Target, a Bet v I/Major latex protein domain-containing protein from rosids (possibly a single domain of it): MGDLYRKLETDVVIEAPAWKFHEMLHRNPHHLSNIAADKVQSCELHEGEWGKVGSIIFWNYVHDGKACVAKDVIEAVDEENNSFTWKVIEGDLLDHYKNFRVTIQSIPKDKGSVIHYTLNYEKLHEDIEDSHTLLDLCVSISKAIDAHLMKEKN

Starting minibinder, 76 residues: MTERERRARIATGEGEKLLRRFKRRLAAARTKAERLRVRTEFFDEISRLFDRHGLAGSPEELALLEEAQEVYEAAN

Co-folded model of the target and the binder:
Amino acid sequence: MGDLYRKLETDVVIEAPAWKFHEMLHRNPHHLSNIAADKVQSCELHEGEWGKVGSIIFWNYVHDGKACVAKDVIEAVDEENNSFTWKVIEGDLLDHYKNFRVTIQSIPKDKGSVIHYTLNYEKLHEDIEDSHTLLDLCVSISKAIDAHLMKEKN
Amino acid sequence: MTERERRARIATGEGEKLLRRFKRRLAAARTKAERLRVRTEFFDEISRLFDRHGLAGSPEELALLEEAQEVYEAAN
């Protein structure tokens, strides 16, 4: 009953207020193609409404230098805690993983905020590497979002 | 006036009406859960409004959200 279940976490310190980061990524992910164009080529709404549980979004992105796609369902939203969960239902990640979930919580701090990323998934085989490069991508995108939000504040 | 400027003026006018309603609903709310629900509904309404005008993520949208957030935080 191997140790195929994995949980990867990382924190990203940013200057922007937590609620702004949450709203950008939760309700306006289609802006990422302008904010982090080298990493995200598009995010499209395939079903439902932006930010609504049960809605389906489709990503074209670059991961580890390779063009990738993902279709995610918005599985959960916790507005009290600036948190939401995407579950990957189609795309390149499923070549290696199943039940892949990304949970993103924006935590207010006295100055700026901390973005807590959690990746939960099952590896298809024991030999498959953990998805640390996806966390690196999340960090890169978070910094791009932060830079964008702080520029608009001026 | 450009087409973008026209859409922004229209969306902002409607957004200000929604903001006034939000403030009234927030003042009438009696619990933190009610205030969160009122805020969530307002943010959803503004997002849909600005998206319909092709202005999702615009400075005009953000300004309305910032004012709402300040009032919301003051109530809690």

The site on the target combined helical residues, including W19, K20, E23, M24, R27, H30, H31 and E152, with the loop residues N28, E49, W50, K52, E79 and E80. Much of this surface was charged or polar.

In helix 2 of the starting binder, L36 lay against target E79 and E80, and F43 against target W19 and E23. Binder R39 formed a salt bridge with target E23, as did binder D44 with target R27 and K52. In the following loop, the backbone of A56 hydrogen-bonded to target H31. Helix 3 placed L65, E66 and Q69 against target W19.

All structures and outcomes here came from a model's prediction of the interface, and none was measured in the lab. Each variant was compared with its parent sequence, the best design at that point.

The first variant combined R to Q at position 48, A to V at position 56, L to F at position 65 and E to D at position 66. It was disfavored by the calculation. Q48 removed a positive charge near target K52 and only grazed target E49. V56 rested against target N28, H30 and H31 but lost the backbone hydrogen bond to H31. F65 still met target W19, while the shorter D66 kept a salt bridge to target K20 and no longer reached W19. The losses may have outweighed the relief of charge repulsion, but no single edit could be blamed.

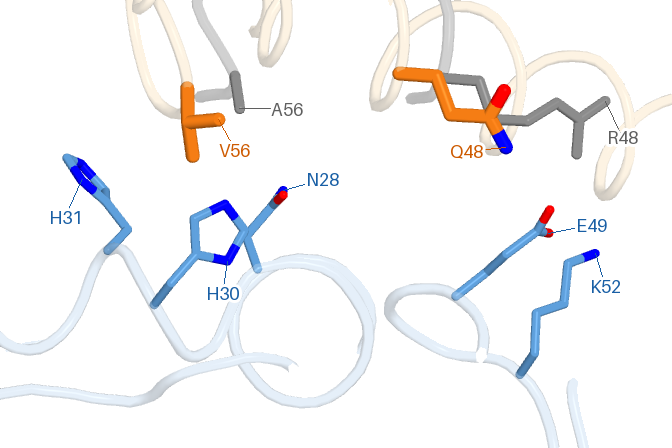
A to V at position 56 and R to Q at position 48, with old side chains in gray, new ones in orange, and target N28, H30, H31, E49 and K52 in blue. The close-ups each come from a single predicted structure, whose polar contacts are dashed; only those that persist from model to model count as bonds in the text.

E to L at position 66, in helix 3, was strongly disfavored. The glutamate had lain against target W19 and K20 and paired with the lysine's charge. With leucine, the model could not place the binder reliably. Leucine offers nonpolar surface but cannot form a salt bridge, which suggested that the charge mattered here.

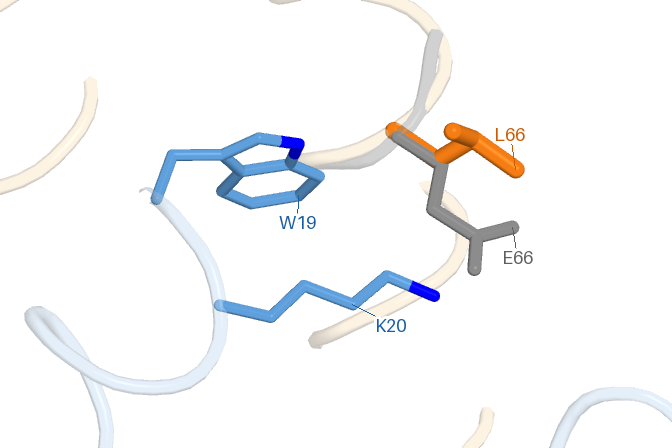
E to L at position 66, with target W19 and K20.

Changing D to W at position 44, in helix 2, was also heavily disfavored. The aspartate had bridged two positive target residues, R27 and K52, and the variant had no dependable docking arrangement. A bulky, neutral ring was probably a poor substitute for a compact acid between those charges.

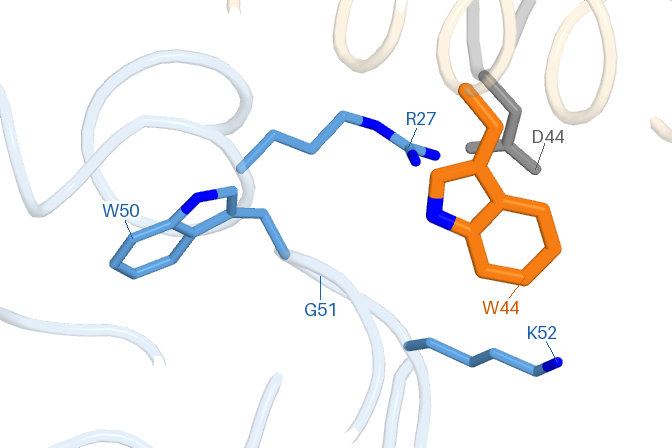
D to W at position 44, with target R27, W50, G51 and K52.

The next variant carried R to I at position 39, S to Q at position 47, G to H at position 57 and E to L at position 66. The calculation disfavored it by a wide margin and found no convincing placement. In the parent sequence, R39 had paired with target E23 while sitting near the like charge of target R27. Binder S47 had only brushed R27, and binder G57 had lightly touched target N28 and H31. Since the edit at position 66 had produced a similar result alone, the effects of the other three remained unknown.

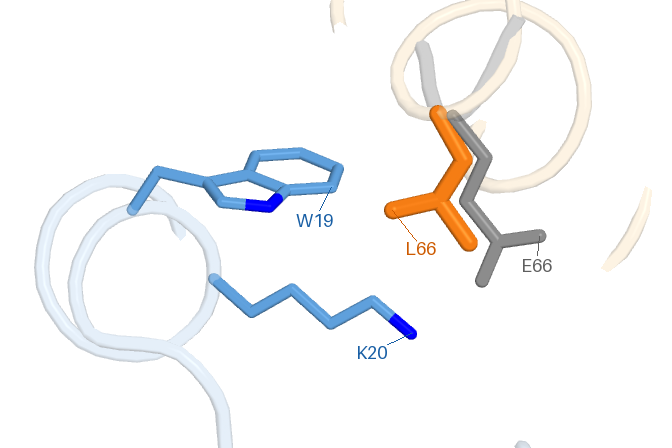
E to L at position 66, with target W19 and K20 and the variant laid onto the earlier design's pose.

F to D at position 43, in helix 2, was strongly disfavored. The phenylalanine ring had rested on target W19 and E23, and without it the binder's position became uncertain. Aspartate likely cost the aromatic packing while also bringing a negative charge toward E23.

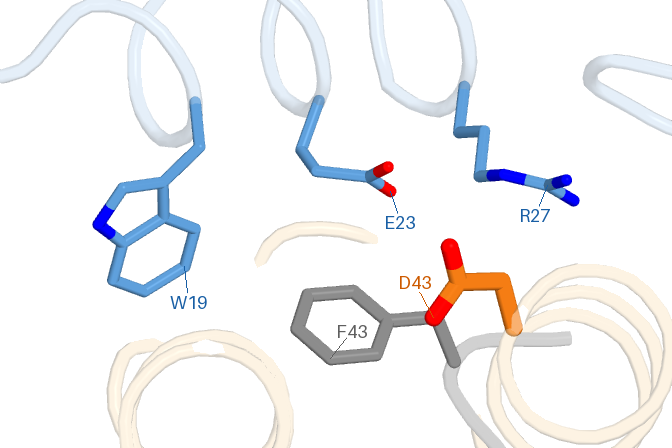
F to D at position 43, with target W19, E23 and R27.

L to F at position 62, in helix 3, was favored by the calculation. Leucine had made only a glancing contact with target E152, whereas phenylalanine lay across target W19, K20, E23 and M24. Its broad ring plausibly suited the tryptophan, the methionine and the carbon stems of the two charged residues. Elsewhere, binder G57 gained a backbone hydrogen bond to target N28, binder R48 was no longer close to target K52, and binder E66 lost its packing against target K20. This variant became the parent sequence.

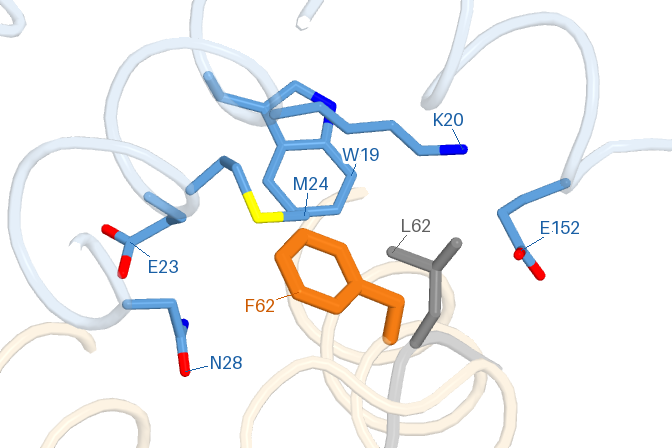
L to F at position 62, with target W19, K20, E23, M24, N28 and E152.

E to D at position 3 was neither favored nor disfavored. The edit shortened an acidic side chain in helix 1, and neither version made a lasting contact with the target. It was not carried forward.

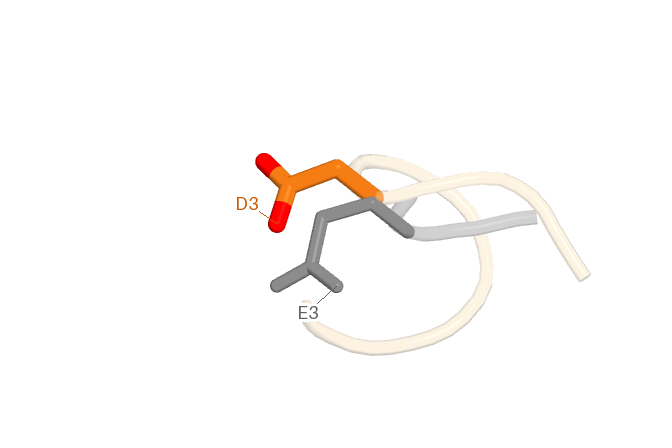
E to D at position 3, with no target residue near enough to draw.

H to N at position 53 left the assessment essentially unchanged. Although this position belonged to helix 2, neither histidine nor asparagine engaged the target consistently. The parent sequence kept H53.

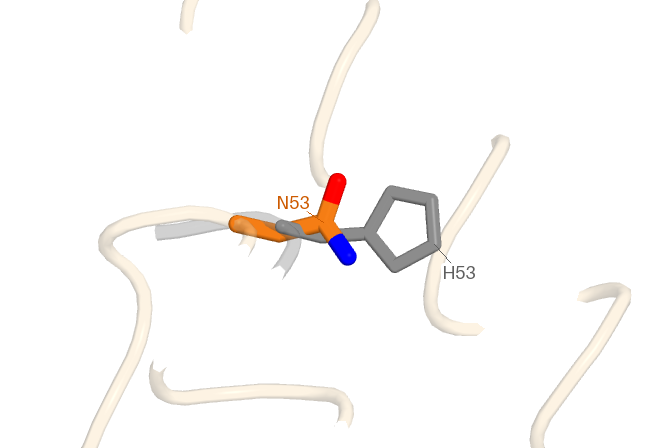
H to N at position 53, with no target residue within drawing range.

Another variant joined L to M at position 26, S to A at position 47, Q to W at position 69 and E to D at position 70. The calculation favored it. Positions 26 and 70 had no persistent target contact before or after. A47 lay against target R27, as the serine had in the parent sequence, and W69 took over the glutamine's contact with target W19. Binder R39 gained a salt bridge to target E79 and a hydrogen bond to its backbone, and binder T40 settled against the same glutamate. Packing between the two tryptophans was a plausible source of the gain, but no edit was tested alone. All four entered the parent sequence, joining F62.

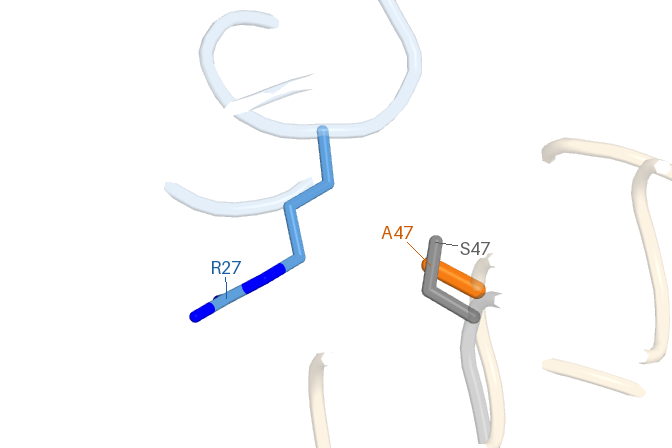
S to A at position 47, with target R27.

W to G at position 69 was sharply disfavored. The edit removed the ring that had met target W19, and no reliable complex was predicted. Lost packing and glycine's tendency to loosen a helix could both have contributed, so this did not establish how much tryptophan had added over glutamine.

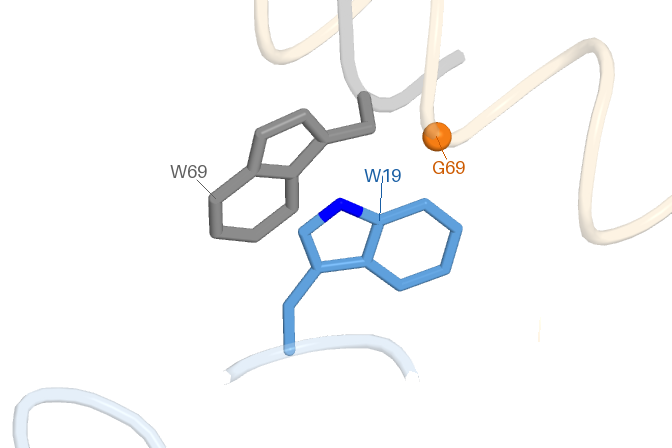
W to G at position 69, with target W19.

L to H at position 36, in helix 2, was strongly disfavored. Histidine kept the leucine's contacts with target E79 and E80 and added a hydrogen bond to the E80 backbone. However, binder R39 lost its bond to the E79 backbone, and binder D51 lost hydrogen bonds to target H30 and W50. The polar ring may have shifted how helix 2 sat, gaining a local bond at the expense of others.

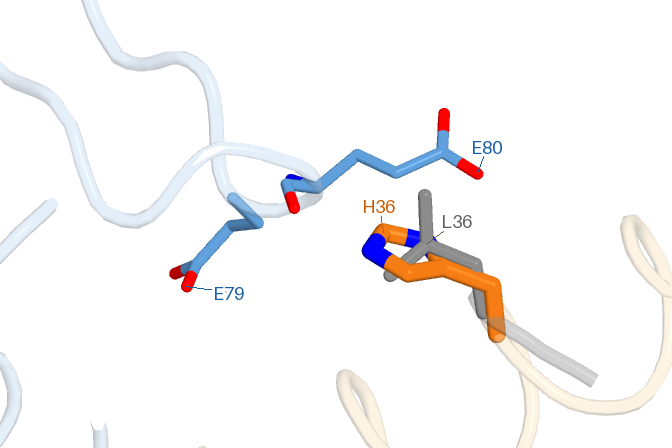
L to H at position 36, with target E79 and E80.

F to W at position 62 was disfavored by the calculation. In the current parent sequence, F62 touched target K20, E23 and M24. Tryptophan kept these and reached target W19, while binder E66 regained its packing against K20. In helix 2, however, R39 lost its hydrogen bond to the backbone of target E79, T40 came away from E79, and A47 from target R27. The larger ring seemed to be accommodated at a cost to the neighboring helix.

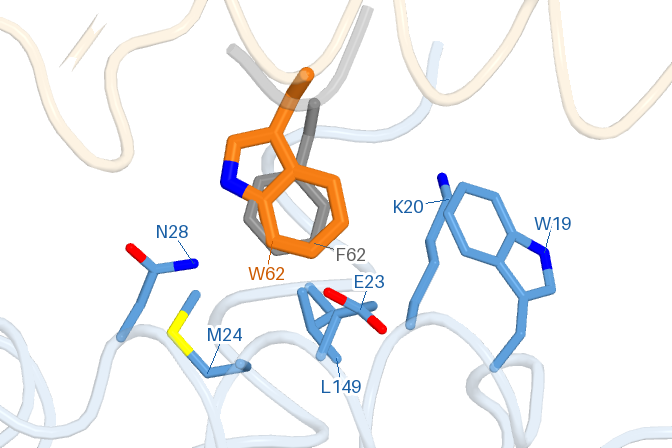
F to W at position 62, with target W19, K20, E23, M24, N28 and L149.

A to S at position 56, in the loop, was disfavored by a large margin. Serine stayed against target H30 and hydrogen-bonded to it, but the alanine's backbone bond to target H31 disappeared. Also lost were the hydrogen bonds from binder D51 to target H30 and from binder E61 to target N28, along with binder P59's contact with target E152. The hydroxyl may have competed with D51 for H30. The earlier valine had also lacked the H31 bond, hinting that this loop sat best with alanine.

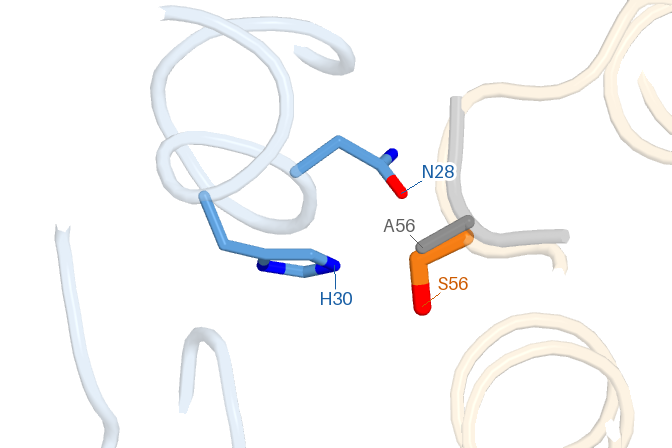
A to S at position 56, with target N28 and H30.

L to V at position 65, in helix 3, was heavily disfavored. Leucine had rested on target W19, while valine only skimmed target N28, with the binder docked differently. The shorter, beta-branched side chain perhaps could not reach W19 well enough to hold the earlier arrangement.

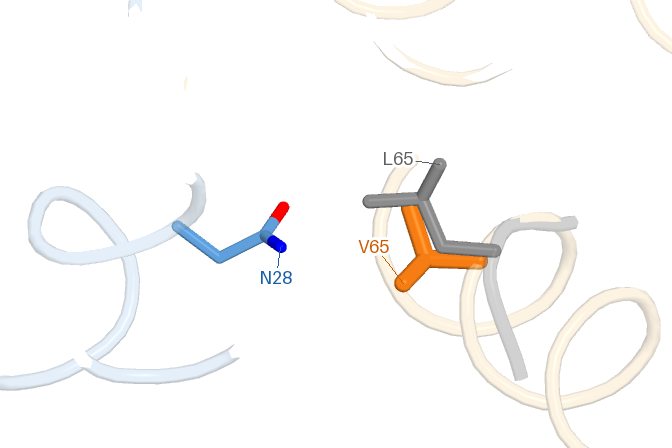
L to V at position 65, with target N28 and the old binder laid onto the new pose.

P to V at position 59 came out about level with the parent sequence. Both residues, early in helix 3, lay against target E152, so either compact nonpolar side chain apparently served. New contacts of binder F43 with target R27 and binder D44 with target K52 brought no clear advantage, and P59 stayed.

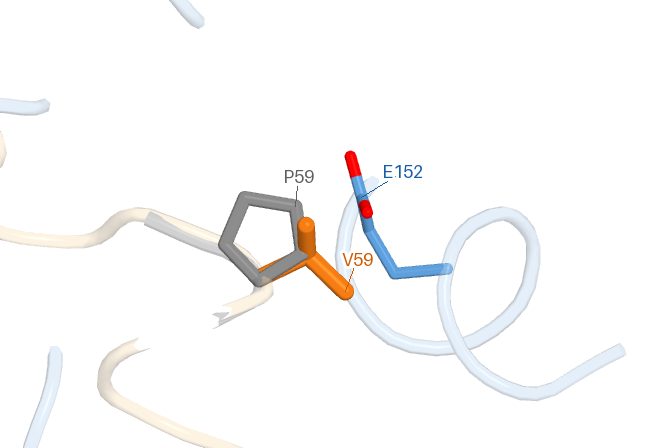
P to V at position 59, with target E152.

F to W at position 43 was strongly disfavored. Tryptophan still met target W19 but lost target E23. Binder L36 and T40 came off target E79, and binder A47 off target R27. In helix 3, L65 now touched target E23, and E61 sat near that residue's like charge. Together with the aspartate result, this suggested that position 43 needed a nonpolar side chain of about phenylalanine's size.

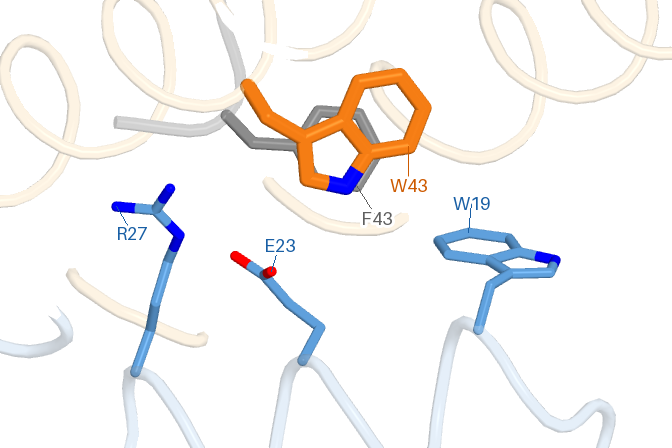
F to W at position 43, with target W19, E23 and R27.

The best design overall was strongly favored over the start and had a confidently predicted interface. It carried L to M at position 26, S to A at position 47, L to F at position 62, Q to W at position 69 and E to D at position 70.

Final sequence: MTERERRARIATGEGEKLLRRFKRRMAAARTKAERLRVRTEFFDEIARLFDRHGLAGSPEEFALLEEAWDVYEAAN

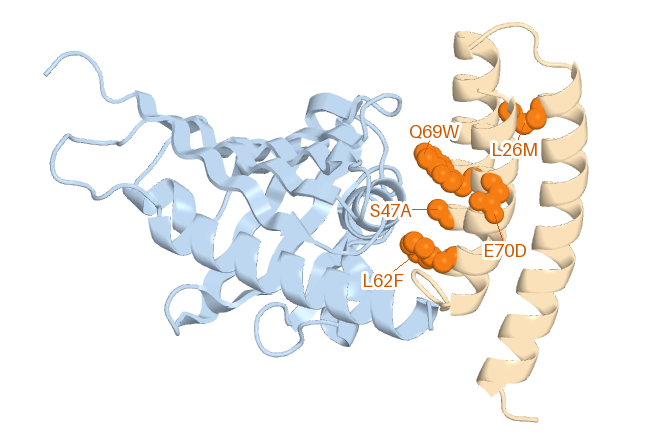
The whole final complex, with the target in pale blue, the binder in pale orange and side chains that differ from the start as orange spheres.

The predictions favored a binder that surrounded target W19 with F43, L65 and W69, and laid F62 across target K20, E23 and M24. Around this nonpolar center, they preferred acids facing positive charges: binder D44 for target R27 and K52, and binder E66 for target K20. Binder L36, R39 and T40 held the target's E79 loop, while binder D51, E61 and the backbones of the small A56 and G57 supplied hydrogen bonds around target N28, H30 and H31.

The predictions argued against hydrophobic replacements for the acids at binder positions 44 and 66, an acid at 43, valine at 65 and glycine at 69. They also preferred phenylalanine to the larger tryptophan at 43 and 62, and nonpolar side chains to the polar ones tried at 36 and 56, where a new hydrogen bond came with losses elsewhere in the interface.